The target is a GIY-YIG nuclease family protein from Bacteria; the binder is a nanobody.

Target sequence: MSALTFGKRNRYRFMSGGTLEQWKPAGGGAIYAVTYKADAVSRPKNHTVVFFGETPDLSLQAESIRRELQKWWNENGGSNGDLFLHVHEMPGSSQFERISVQKQLISEYDPHGNN
Starting binder sequence: QVQLQESGGGLVQAGGSLTLSCAVSGLSLNIGAMGWFRQAPGKEREFVAAIDVIDGSTYYTDSVKGRFTISRDNAKNTVFLQMNSLKPEDTAVYYCAAAKLADPDYYYKEDLYDYWGQGTQVTVSS

Here is the predicted structure of the unmutated complex.
């Protein structure tokens, strides 16, 4: 199972869920990262993050996450299968705790999808 | 980029009803809260109603409680303000607003909201 680490001030381990289409959500609070591979041929392990989200229950939001991100990506010239989802589980977390992590990551990476 | 477009304003008799709509374009996952504000001629813009996008909680200024209802559709791309029992004092330009962050202590504050619509006129005749 592959993992990515995001964060410079505090570092957070995100576990791979596969492509956005194949991803199977677990319940509970989480931060999720959405990525694509800008140079999949030359640099197949390099991910570029396009969105950080937070949720109190990932399984409850899974279909809207899938639908809205795929629609947005396609409207911006992307294709189905381009996006990958990665999860940092935060079971029992408060909204304040999740938003604090999300804000750090957005500020450090400035992902295009969070504009 | 998130953009907001209001519709549904117009002229209505006192005691009547209107439904305002706010269409959201762009990536709606960026939005933690939606709200409505209004500005009557010669007055400051004031908070009307807000809805938390995640848990569905709603908030209202006192003068509209029991008369106005904020809601969202299943697609979560449109927010509504159902306005019943309208009074001439409700006459204003109504603005839809969206905030990236949900913060229950600040829904009444304009500074929370990152995105604003152009406004739609509501006129309630006596």
């Amino acid at each position: 199972m592959s993992a990515l680490t995001f964060g410079k001030r505090n570092r957070y381990r995100f576990m791979s869920g596969g492509t956005l289409e194949q991803w199977k959500p677990a319940g509970g609070g989480a931060i999720y990262a959405v990525t694509y591979k800008a140079d999949a041929v030359s640099r197949p392990k390099n991910h570029t993050v396009v969105f950080f989200g937070e949720t109190p229950d990932l399984s409850l939001q899974a279909e809207s996450i899938r639908r809205e991100l795929q629609k947005w990506w396609n409207e911006n010239g992307g294709s189905n299968g381009d996006l990958f989802l990665h999860v940092h589980e935060m079971p029992g977390s408060s909204q304040f705790e999740r938003i604090s992590v999300q804000k750090q990551l957005i500020s450090e990476y400035d992902p295009h999808g969070n504009n | 980029q998130v953009q907001l477009q209001e519709s549904g304003g117009g002229l209505v008799q006192a005691g009547g009803s209107l439904t305002l709509s706010c269409a959201v374009s762009g990536l709606s996952l960026n939005i933690g809260a939606m709200g409505w504000f209004r500005q009557a001629p010669g007055k400051e813009r004031e908070f009307v109603a807000a809805i938390d996008v995640i848990d569905g909680s709603t908030y209202y200024t006192d003068s509209v409680k029991g008369r106005f209802t904020i809601s969202r559709d299943n697609a979560k791309n449109t927010v509504f303000l159902q306005m019943n029992s309208l009074k001439p004092e409700d006459t204003a330009v109504y603005y839809c607003a969206a905030a990236k962050l949900a913060d229950p202590d600040y829904y009444y504050k304009e500074d929370l909201y990152d995105y604003w619509g152009q406004g739609t006129q509501v006129t309630v005749s006596s």

Structures and outcomes alike are computed, not measured: each mutant is judged on its predicted complex with the target and on how well that modelled interface scores.

## Trial 1: S28E/K100I

The first mutant changes S28 in CDR1 and K100 in CDR3 of the binder, numbering residues sequentially along the chain. S28E/K100I is a far poorer predicted binder than the starting design, which stays the running best. In the starting model, S28 hydrogen-bonds to the target's helical E68, while K100 makes only slight contact with the target's N114. With both mutations in place, the model no longer docks either residue reliably, so there are no new contacts to read. One likely contributor is charge: E28 would bring a second negative group towards E68, where a small polar serine had been accepted. K100I also removes a positive charge, and because the mutations come together, their shares of the loss cannot be separated.

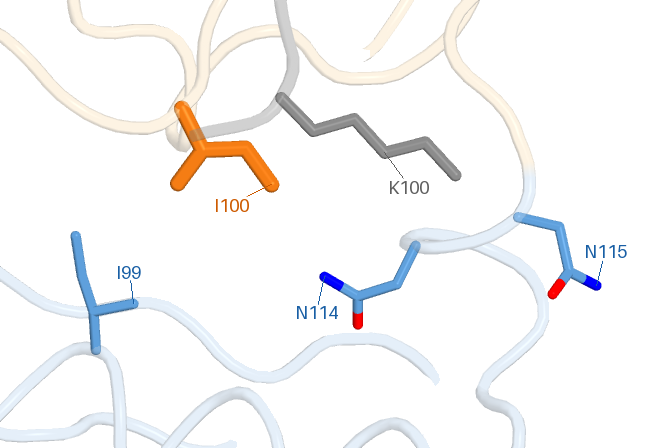
Close-up of K100I in the binder, with target residues I99, N114 and N115 (old side chain gray, new one orange, target blue). Dashes in these pictures mark polar contacts in a single prediction; the description keeps to bonds found in a majority of the models.

## Trial 2: G32K/I54V

This mutant pairs G32K in CDR1 with I54V in CDR2. It is a better predicted binder than the starting design and becomes the running best. G32 has no side chain to offer and no lasting contact with the target. K32 gains a salt bridge with the target's E54, on a strand, and its side chain also hydrogen-bonds to that residue's backbone. At position 54 of the binder, isoleucine rests against the target's P56, and the smaller valine touches that proline only lightly. The new pairing of opposite charges is the more visible gain, and it plausibly outweighs the thinner contact in CDR2. Still, the mutations arrive together, so the improvement belongs to the pair.

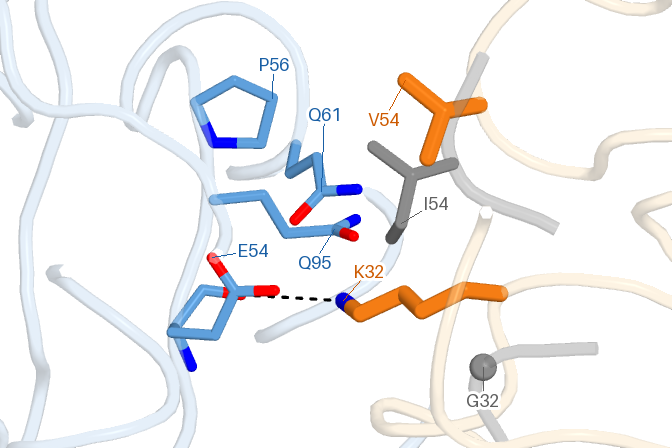
Close-up of G32K and I54V in the binder, with target residues E54, P56, Q61 and Q95.

## Trial 3: L27N

L27N swaps a greasy side chain for a polar one near the start of CDR1. The mutant is a poorer predicted binder, and the running best from trial 2 is kept. L27 sits in a largely hydrophobic patch of the target, against F51, L69 and W72, with E68 and G113 at its edges. N27 keeps only light contact with F51 and G113. The shorter, polar asparagine probably cannot replace the leucine's hydrophobic contact, and the model shows no new hydrogen bond in return.

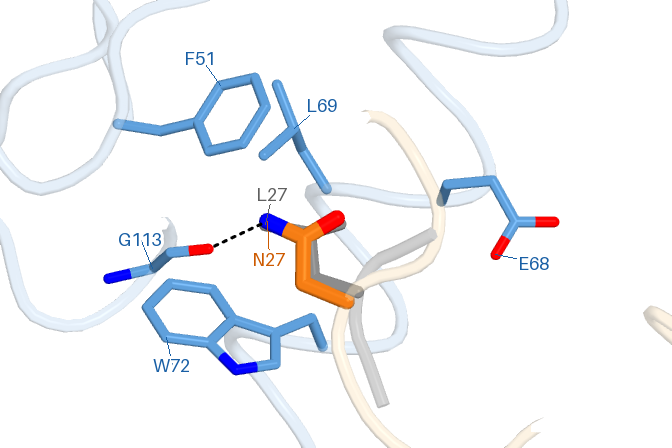
Close-up of L27N in the binder, with target residues F51, E68, L69, W72 and G113.

## Trial 4: K32L

K32L acts on the lysine that trial 2 brought into CDR1, and leaves V54 in place. It is a poorer predicted binder, so K32 stays. In the running best, K32 forms a salt bridge with the target's E54 and hydrogen-bonds to its backbone. L32 can do neither, and the model does not place it with confidence. The likely reason is simple: leucine carries no charge to answer the glutamate. This trial favors lysine over leucine here, though it does not test lysine against the original glycine.

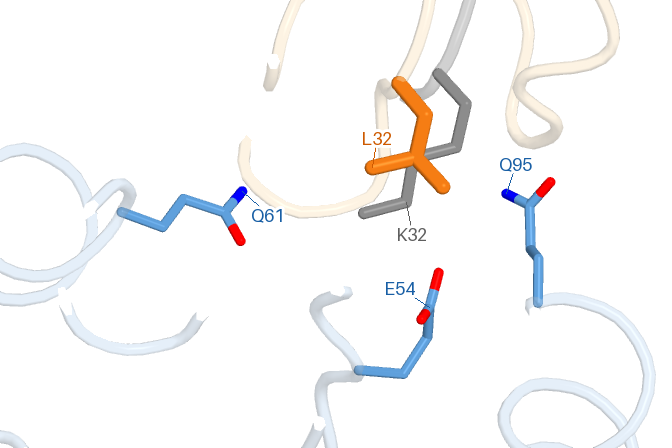
Close-up of K32L in the binder, with target residues E54, Q61 and Q95.

## Trial 5: L29N

L29N makes the same kind of swap as L27N, two residues further along CDR1. This time the mutant is a far poorer predicted binder, and the running best does not change. L29 nestles among the target's F51, I65 and L69, with S64 and E68 also in reach. Once asparagine takes its place, the model loses a dependable placement for the residue. A polar side chain is probably a poor match for surroundings this hydrophobic. The predicted penalty is heavier than the one for asparagine at position 27, which suggests that L29 is the more demanding of the two positions.

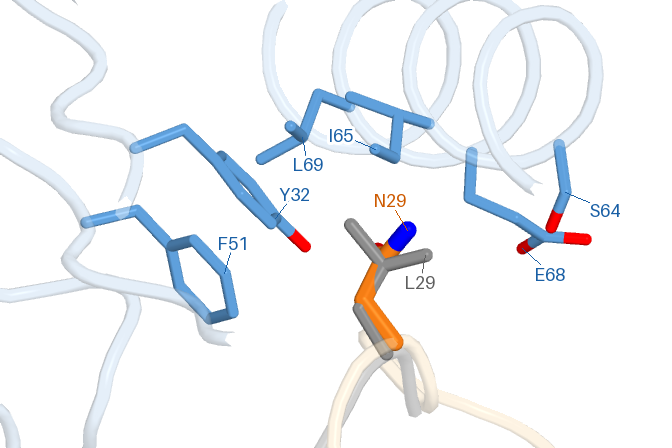
Close-up of L29N in the binder, with target residues Y32, F51, S64, I65, E68 and L69.

## Trial 6: L101M

L101M replaces one hydrophobic side chain with another in CDR3. The mutant is a better predicted binder and becomes the running best. The contacts say little about why: leucine and methionine both rest against the target's I99, on a helix. Methionine is longer and more flexible, so it may settle against the isoleucine more easily, but that is only a guess. What the trial does show is that a hydrophobic residue remains acceptable here, and that the prediction prefers methionine to leucine.

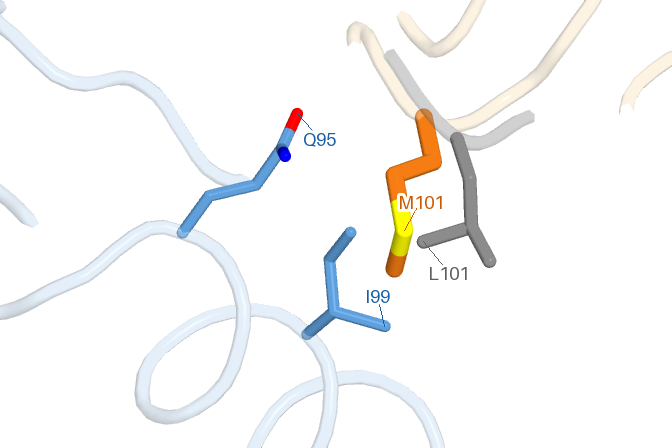
Close-up of L101M in the binder, with target residues Q95 and I99.

## Trial 7: N30E

N30E puts a negative charge in the middle of CDR1. It is a better predicted binder, and E30 is carried forward in the new running best. The change at the residue itself looks unpromising. N30 hydrogen-bonds to the target's Q102, whereas E30 only brushes Q102, I106 and N114. The gains appear next door: S28 now hydrogen-bonds to the target's E68 through both its backbone and its side chain, and L29 adds contact with S64. The benefit may therefore come from a better-settled CDR1 rather than from anything E30 grips directly, though the contacts cannot prove it.

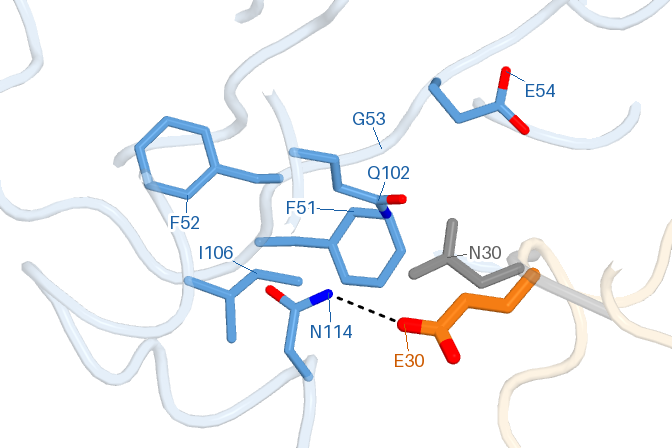
Close-up of N30E in the binder, with target residues F51, F52, G53, E54, Q102, I106 and N114.

## Trial 8: L27F

L27F returns to the position where asparagine was tried, this time with an aromatic ring. The mutant is about as good a predicted binder as the running best, which is retained. F27 still lies against the target's F51, E68, L69 and W72, and gives up only the contact with G113. Beside it, S28 loses its hydrogen bonds to E68. Phenylalanine is hydrophobic like leucine, which probably explains why it is tolerated, while the losses at S28 may cancel any advantage of its larger surface.

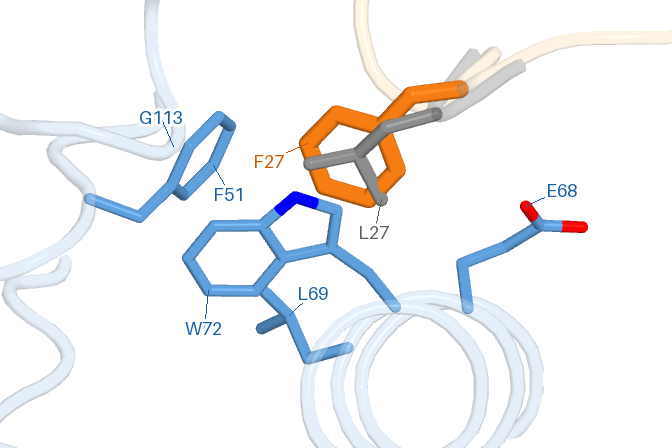
Close-up of L27F in the binder, with target residues F51, E68, L69, W72 and G113.

## Trial 9: E30S

E30S replaces the glutamate gained in trial 7 with a small, neutral side chain. The mutant is a poorer predicted binder, so E30 remains. The glutamate's own contacts, with the target's Q102, I106 and N114, are slight, and S30 has none that last. Other parts of CDR1 change too: the backbone of S28 loses its hydrogen bond to E68, and K32 no longer lies snugly against E54. Serine is shorter and uncharged, so it may simply reach too little of the target. Either way, glutamate has now been preferred to both asparagine and serine at this position.

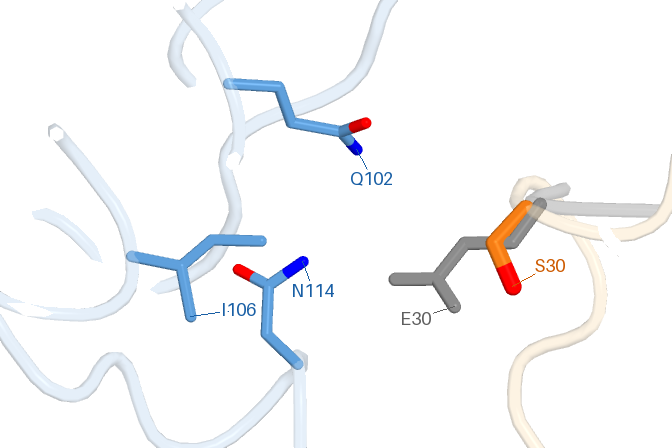
Close-up of E30S in the binder, with target residues Q102, I106 and N114.

## Trial 10: L27R

L27R places a long, positively charged side chain where leucine sits in CDR1. The mutant is level with the running best as a predicted binder, and L27 is kept. R27 leaves the hydrophobic patch and turns to the end of the target chain, where its side chain hydrogen-bonds to the backbones of G113 and N115 and also lies against N115. Elsewhere, the binder's framework residue N74 gains a hydrogen bond to the target's S64, while S28 loses its backbone hydrogen bond to E68 and K32 its close contact with E54. The new polar contacts probably make up for the lost hydrophobic ones. Position 27 can thus be served in more than one way, although asparagine did not manage it.

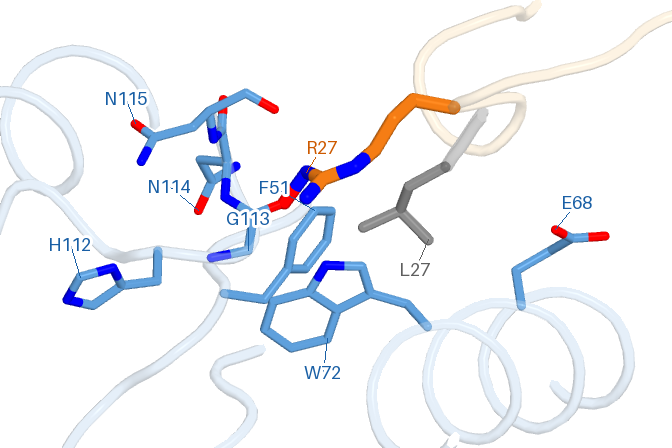
Close-up of L27R in the binder, with target residues F51, E68, W72, H112, G113, N114 and N115.

## Trial 11: L29R

L29R makes the same substitution two residues along. Here the mutant is a far poorer predicted binder, and the running best stands. L29 sits against the target's F51, S64, I65, E68 and L69, and the model finds no trustworthy position for an arginine in its place. A charged side chain is likely to be costly among F51, I65 and L69, even with E68 close by. Arginine is tolerated at position 27 but not at 29, which again marks L29 as the stricter site.

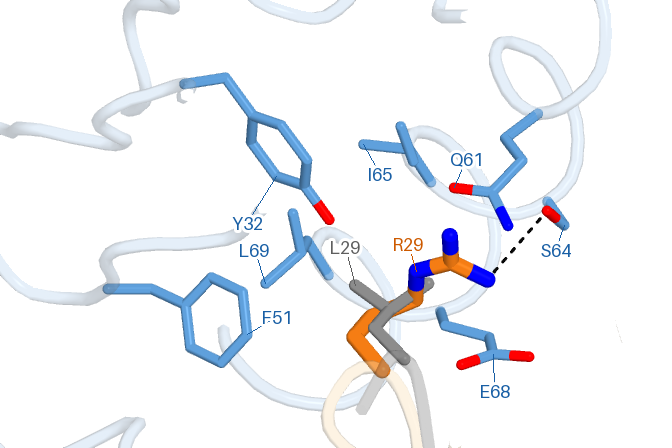
Close-up of L29R in the binder, with target residues Y32, F51, Q61, S64, I65, E68 and L69.

## Trial 12: S28F

S28F exchanges a small polar residue in CDR1 for a large aromatic one. It is a poorer predicted binder, and S28 is retained. In the running best, S28 hydrogen-bonds to the target's E68 through both backbone and side chain. F28 still leans on E68 but makes neither hydrogen bond. In CDR3, M101 picks up contact with the target's F96, which is evidently not enough to compensate. Phenylalanine has no polar group in its side chain to offer the charged glutamate, and that is the probable weakness.

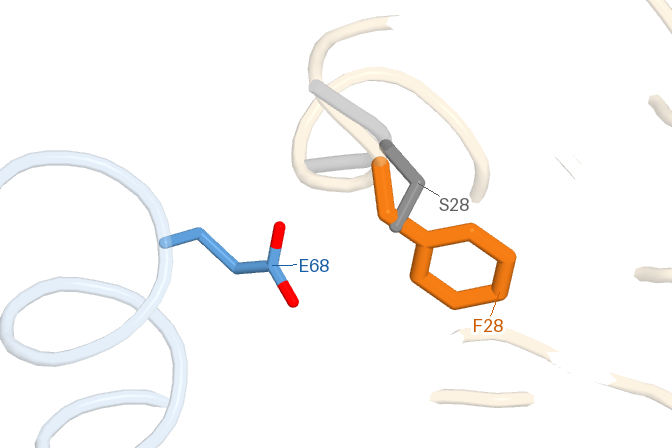
Close-up of S28F in the binder, with target residue E68.

## Trial 13: M34R

M34R lies towards the end of CDR1, away from the target. The mutant is a better predicted binder and becomes the running best. Neither M34 nor R34 has a lasting contact with the target, and no other contact is seen to shift. The interface therefore offers no explanation. An effect within the nanobody itself is possible, but nothing here demonstrates one.

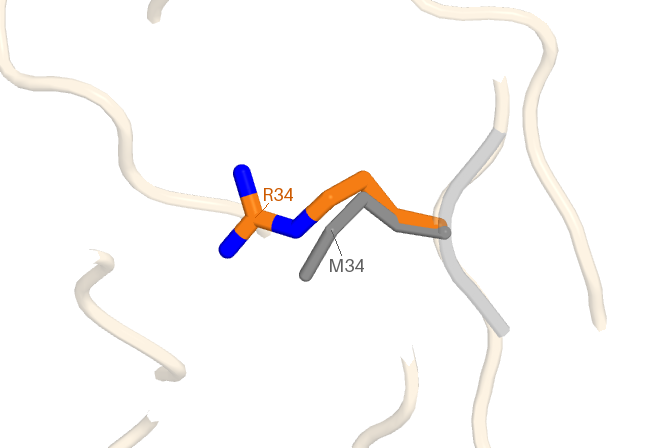
Close-up of M34R in the binder, with no target residue close enough to be drawn.

## Trial 14: L27P/A102H

This mutant joins L27P in CDR1 to A102H in CDR3. It is a far poorer predicted binder, and the running best holds. P27 loses the whole set of contacts that L27 makes with the target's F51, E68, L69, W72 and G113. H102 keeps the backbone hydrogen bond to the target's Q95 that A102 makes, and its side chain adds contact with P56. S28 loses its backbone hydrogen bond to E68, and K32 its close contact with E54. The emptied hydrophobic patch is a likely part of the problem, but the pair alone cannot say how much each mutation costs.

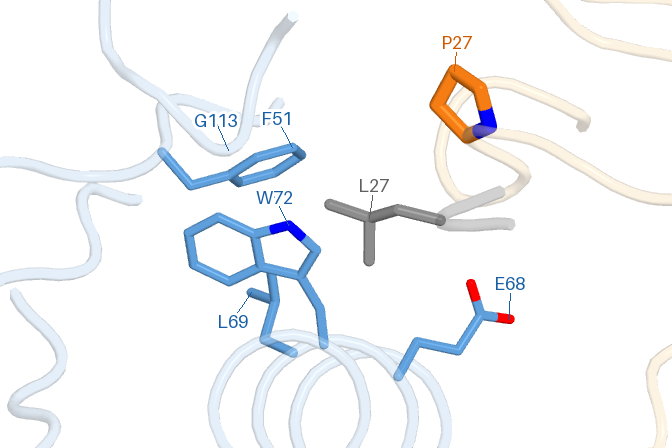
Close-up of L27P in the binder, with target residues F51, E68, L69, W72 and G113.

## Trial 15: G26R

G26R adds a long, positively charged side chain just ahead of L27. The mutant is a poorer predicted binder, so G26 stays. G26 makes only passing contact with the target's E68, while R26 forms a salt bridge with another target glutamate, E75. At the same time, K32 loses its close contact with E54. The new charge pairing may come at the expense of the rest of CDR1, which would explain why an apparently favorable contact brings no predicted benefit.

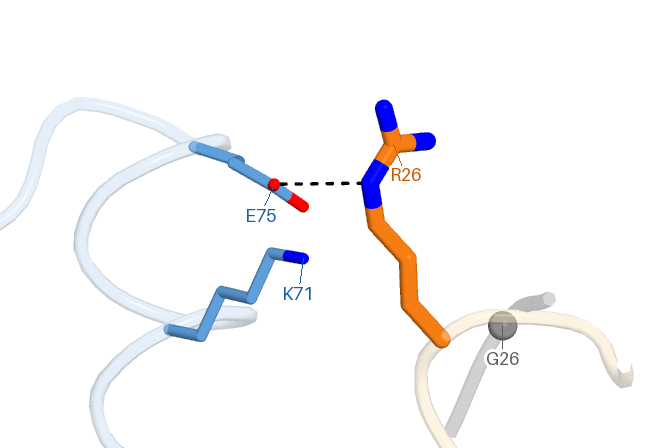
Close-up of G26R in the binder, with target residues K71 and E75.

## Trial 16: L27P

L27P now appears without A102H, against the same running best. The mutant is a poorer predicted binder, and L27 is kept. As before, P27 has no lasting contact with the target, and K32 loses its close contact with E54. Proline is smaller than leucine and probably leaves the hydrophobic patch unfilled. The loss is plain here but large in the double mutant, which suggests that A102H adds harm of its own, despite its contact with P56.

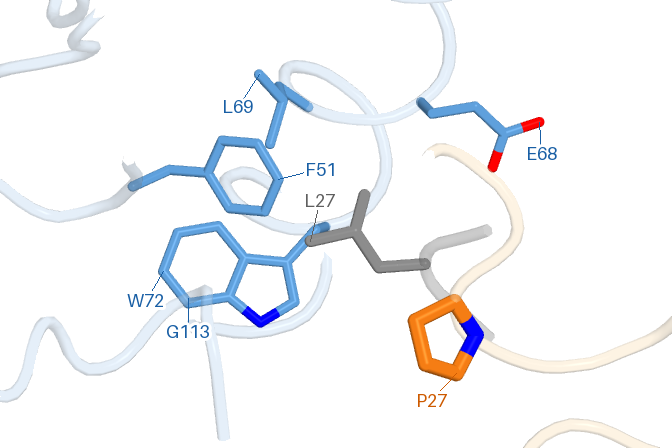
Close-up of L27P in the binder, with target residues F51, E68, L69, W72 and G113.

## Trial 17: L29F

L29F keeps position 29 hydrophobic but makes it larger and aromatic. The mutant is a far poorer predicted binder, and the running best remains. On contacts alone this is surprising. F29 holds every target neighbor of L29, adds Y32, and keeps the backbone hydrogen bond to E68 while gaining one to Q61. E30 also moves against F51. On the other side, K32 loses its close contact with E54, and the framework residue N74 loses its backbone hydrogen bond to R67. The bulkier ring may fit only by disturbing its surroundings, but the contacts do not settle the matter.

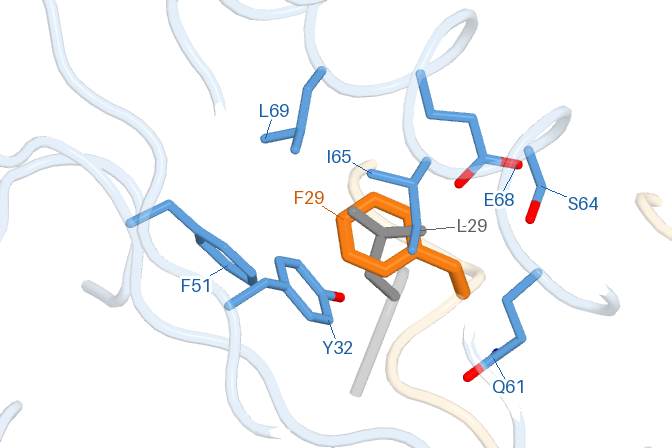
Close-up of L29F in the binder, with target residues Y32, F51, Q61, S64, I65, E68 and L69.

## Trial 18: K32R

K32R exchanges one positive side chain for another in CDR1. It is a poorer predicted binder, and K32 is retained. R32 preserves the salt bridge with the target's E54, the hydrogen bond to that residue's backbone and the close contact, and even adds a hydrogen bond to Q61. The contacts do not explain the result. Positive charge alone is evidently not the whole requirement, since the prediction favors lysine over a bulkier residue of the same charge.

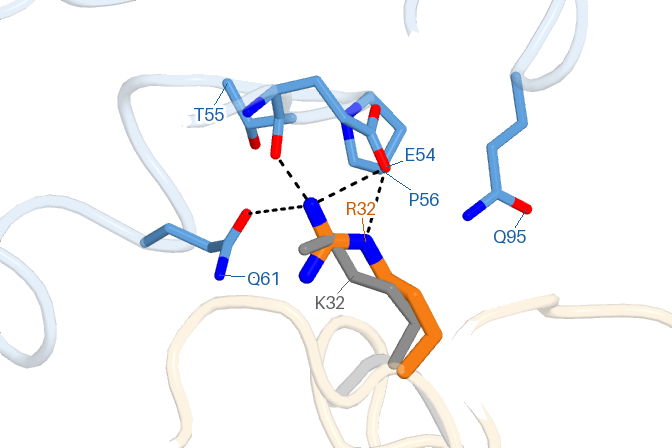
Close-up of K32R in the binder, with target residues E54, T55, P56, Q61 and Q95.

## The overall best design

The best design is the one reached with M34R. It carries N30E, G32K, M34R, I54V and L101M, and is a far better predicted binder than the starting design.

Final binder sequence: QVQLQESGGGLVQAGGSLTLSCAVSGLSLEIKARGWFRQAPGKEREFVAAIDVVDGSTYYTDSVKGRFTISRDNAKNTVFLQMNSLKPEDTAVYYCAAAKMADPDYYYKEDLYDYWGQGTQVTVSS

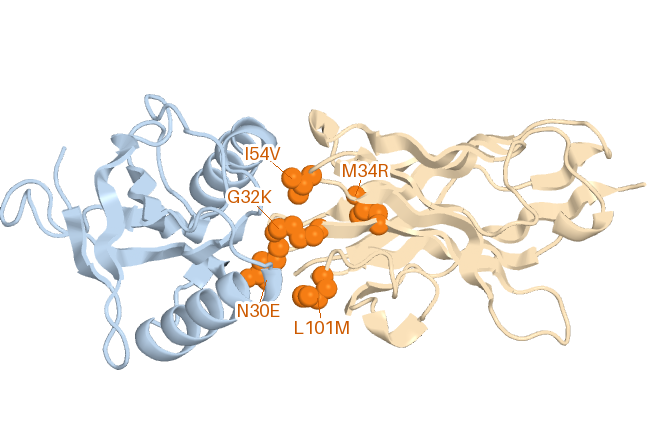
The whole final complex, with the target pale blue, the binder pale orange, and the side chains that differ from the start shown as orange spheres.

## What this target wants from a binder

The predictions favor a binder that leads with CDR1. Position 29 is the strictest: it wants leucine against F51, I65 and L69, and asparagine, arginine and phenylalanine all cost it heavily. Position 27 is more forgiving. Leucine suits the patch around F51, L69 and W72, phenylalanine and arginine do about as well, and asparagine and proline are best avoided.

Around these two, polarity and charge matter. Position 28 wants a small polar side chain beside E68; phenylalanine does worse, and glutamate appeared only in a failed pair. Position 30 favors glutamate over asparagine or serine, perhaps through its neighbors. Position 32 favors lysine facing E54, with leucine and even arginine poorer. Glycine is the better choice at position 26, where arginine's salt bridge with E75 did not pay.

CDR2 and CDR3 support this core. V54 lies against P56, L60 and Q61 in the final model, but its benefit was never separated from that of K32. Methionine is preferred to leucine at position 101, and the backbones of K100 and A102 hydrogen-bond to Q95. Histidine at 102 looks unhelpful, and isoleucine at 100 remains untested on its own. Arginine at 34 is favored for reasons the interface does not show.

The broader lesson is that added contacts are not enough. G26R, L29F and K32R each gain some and are still predicted to bind less well, so a new mutation is best judged by whether it leaves the rest of CDR1 in place.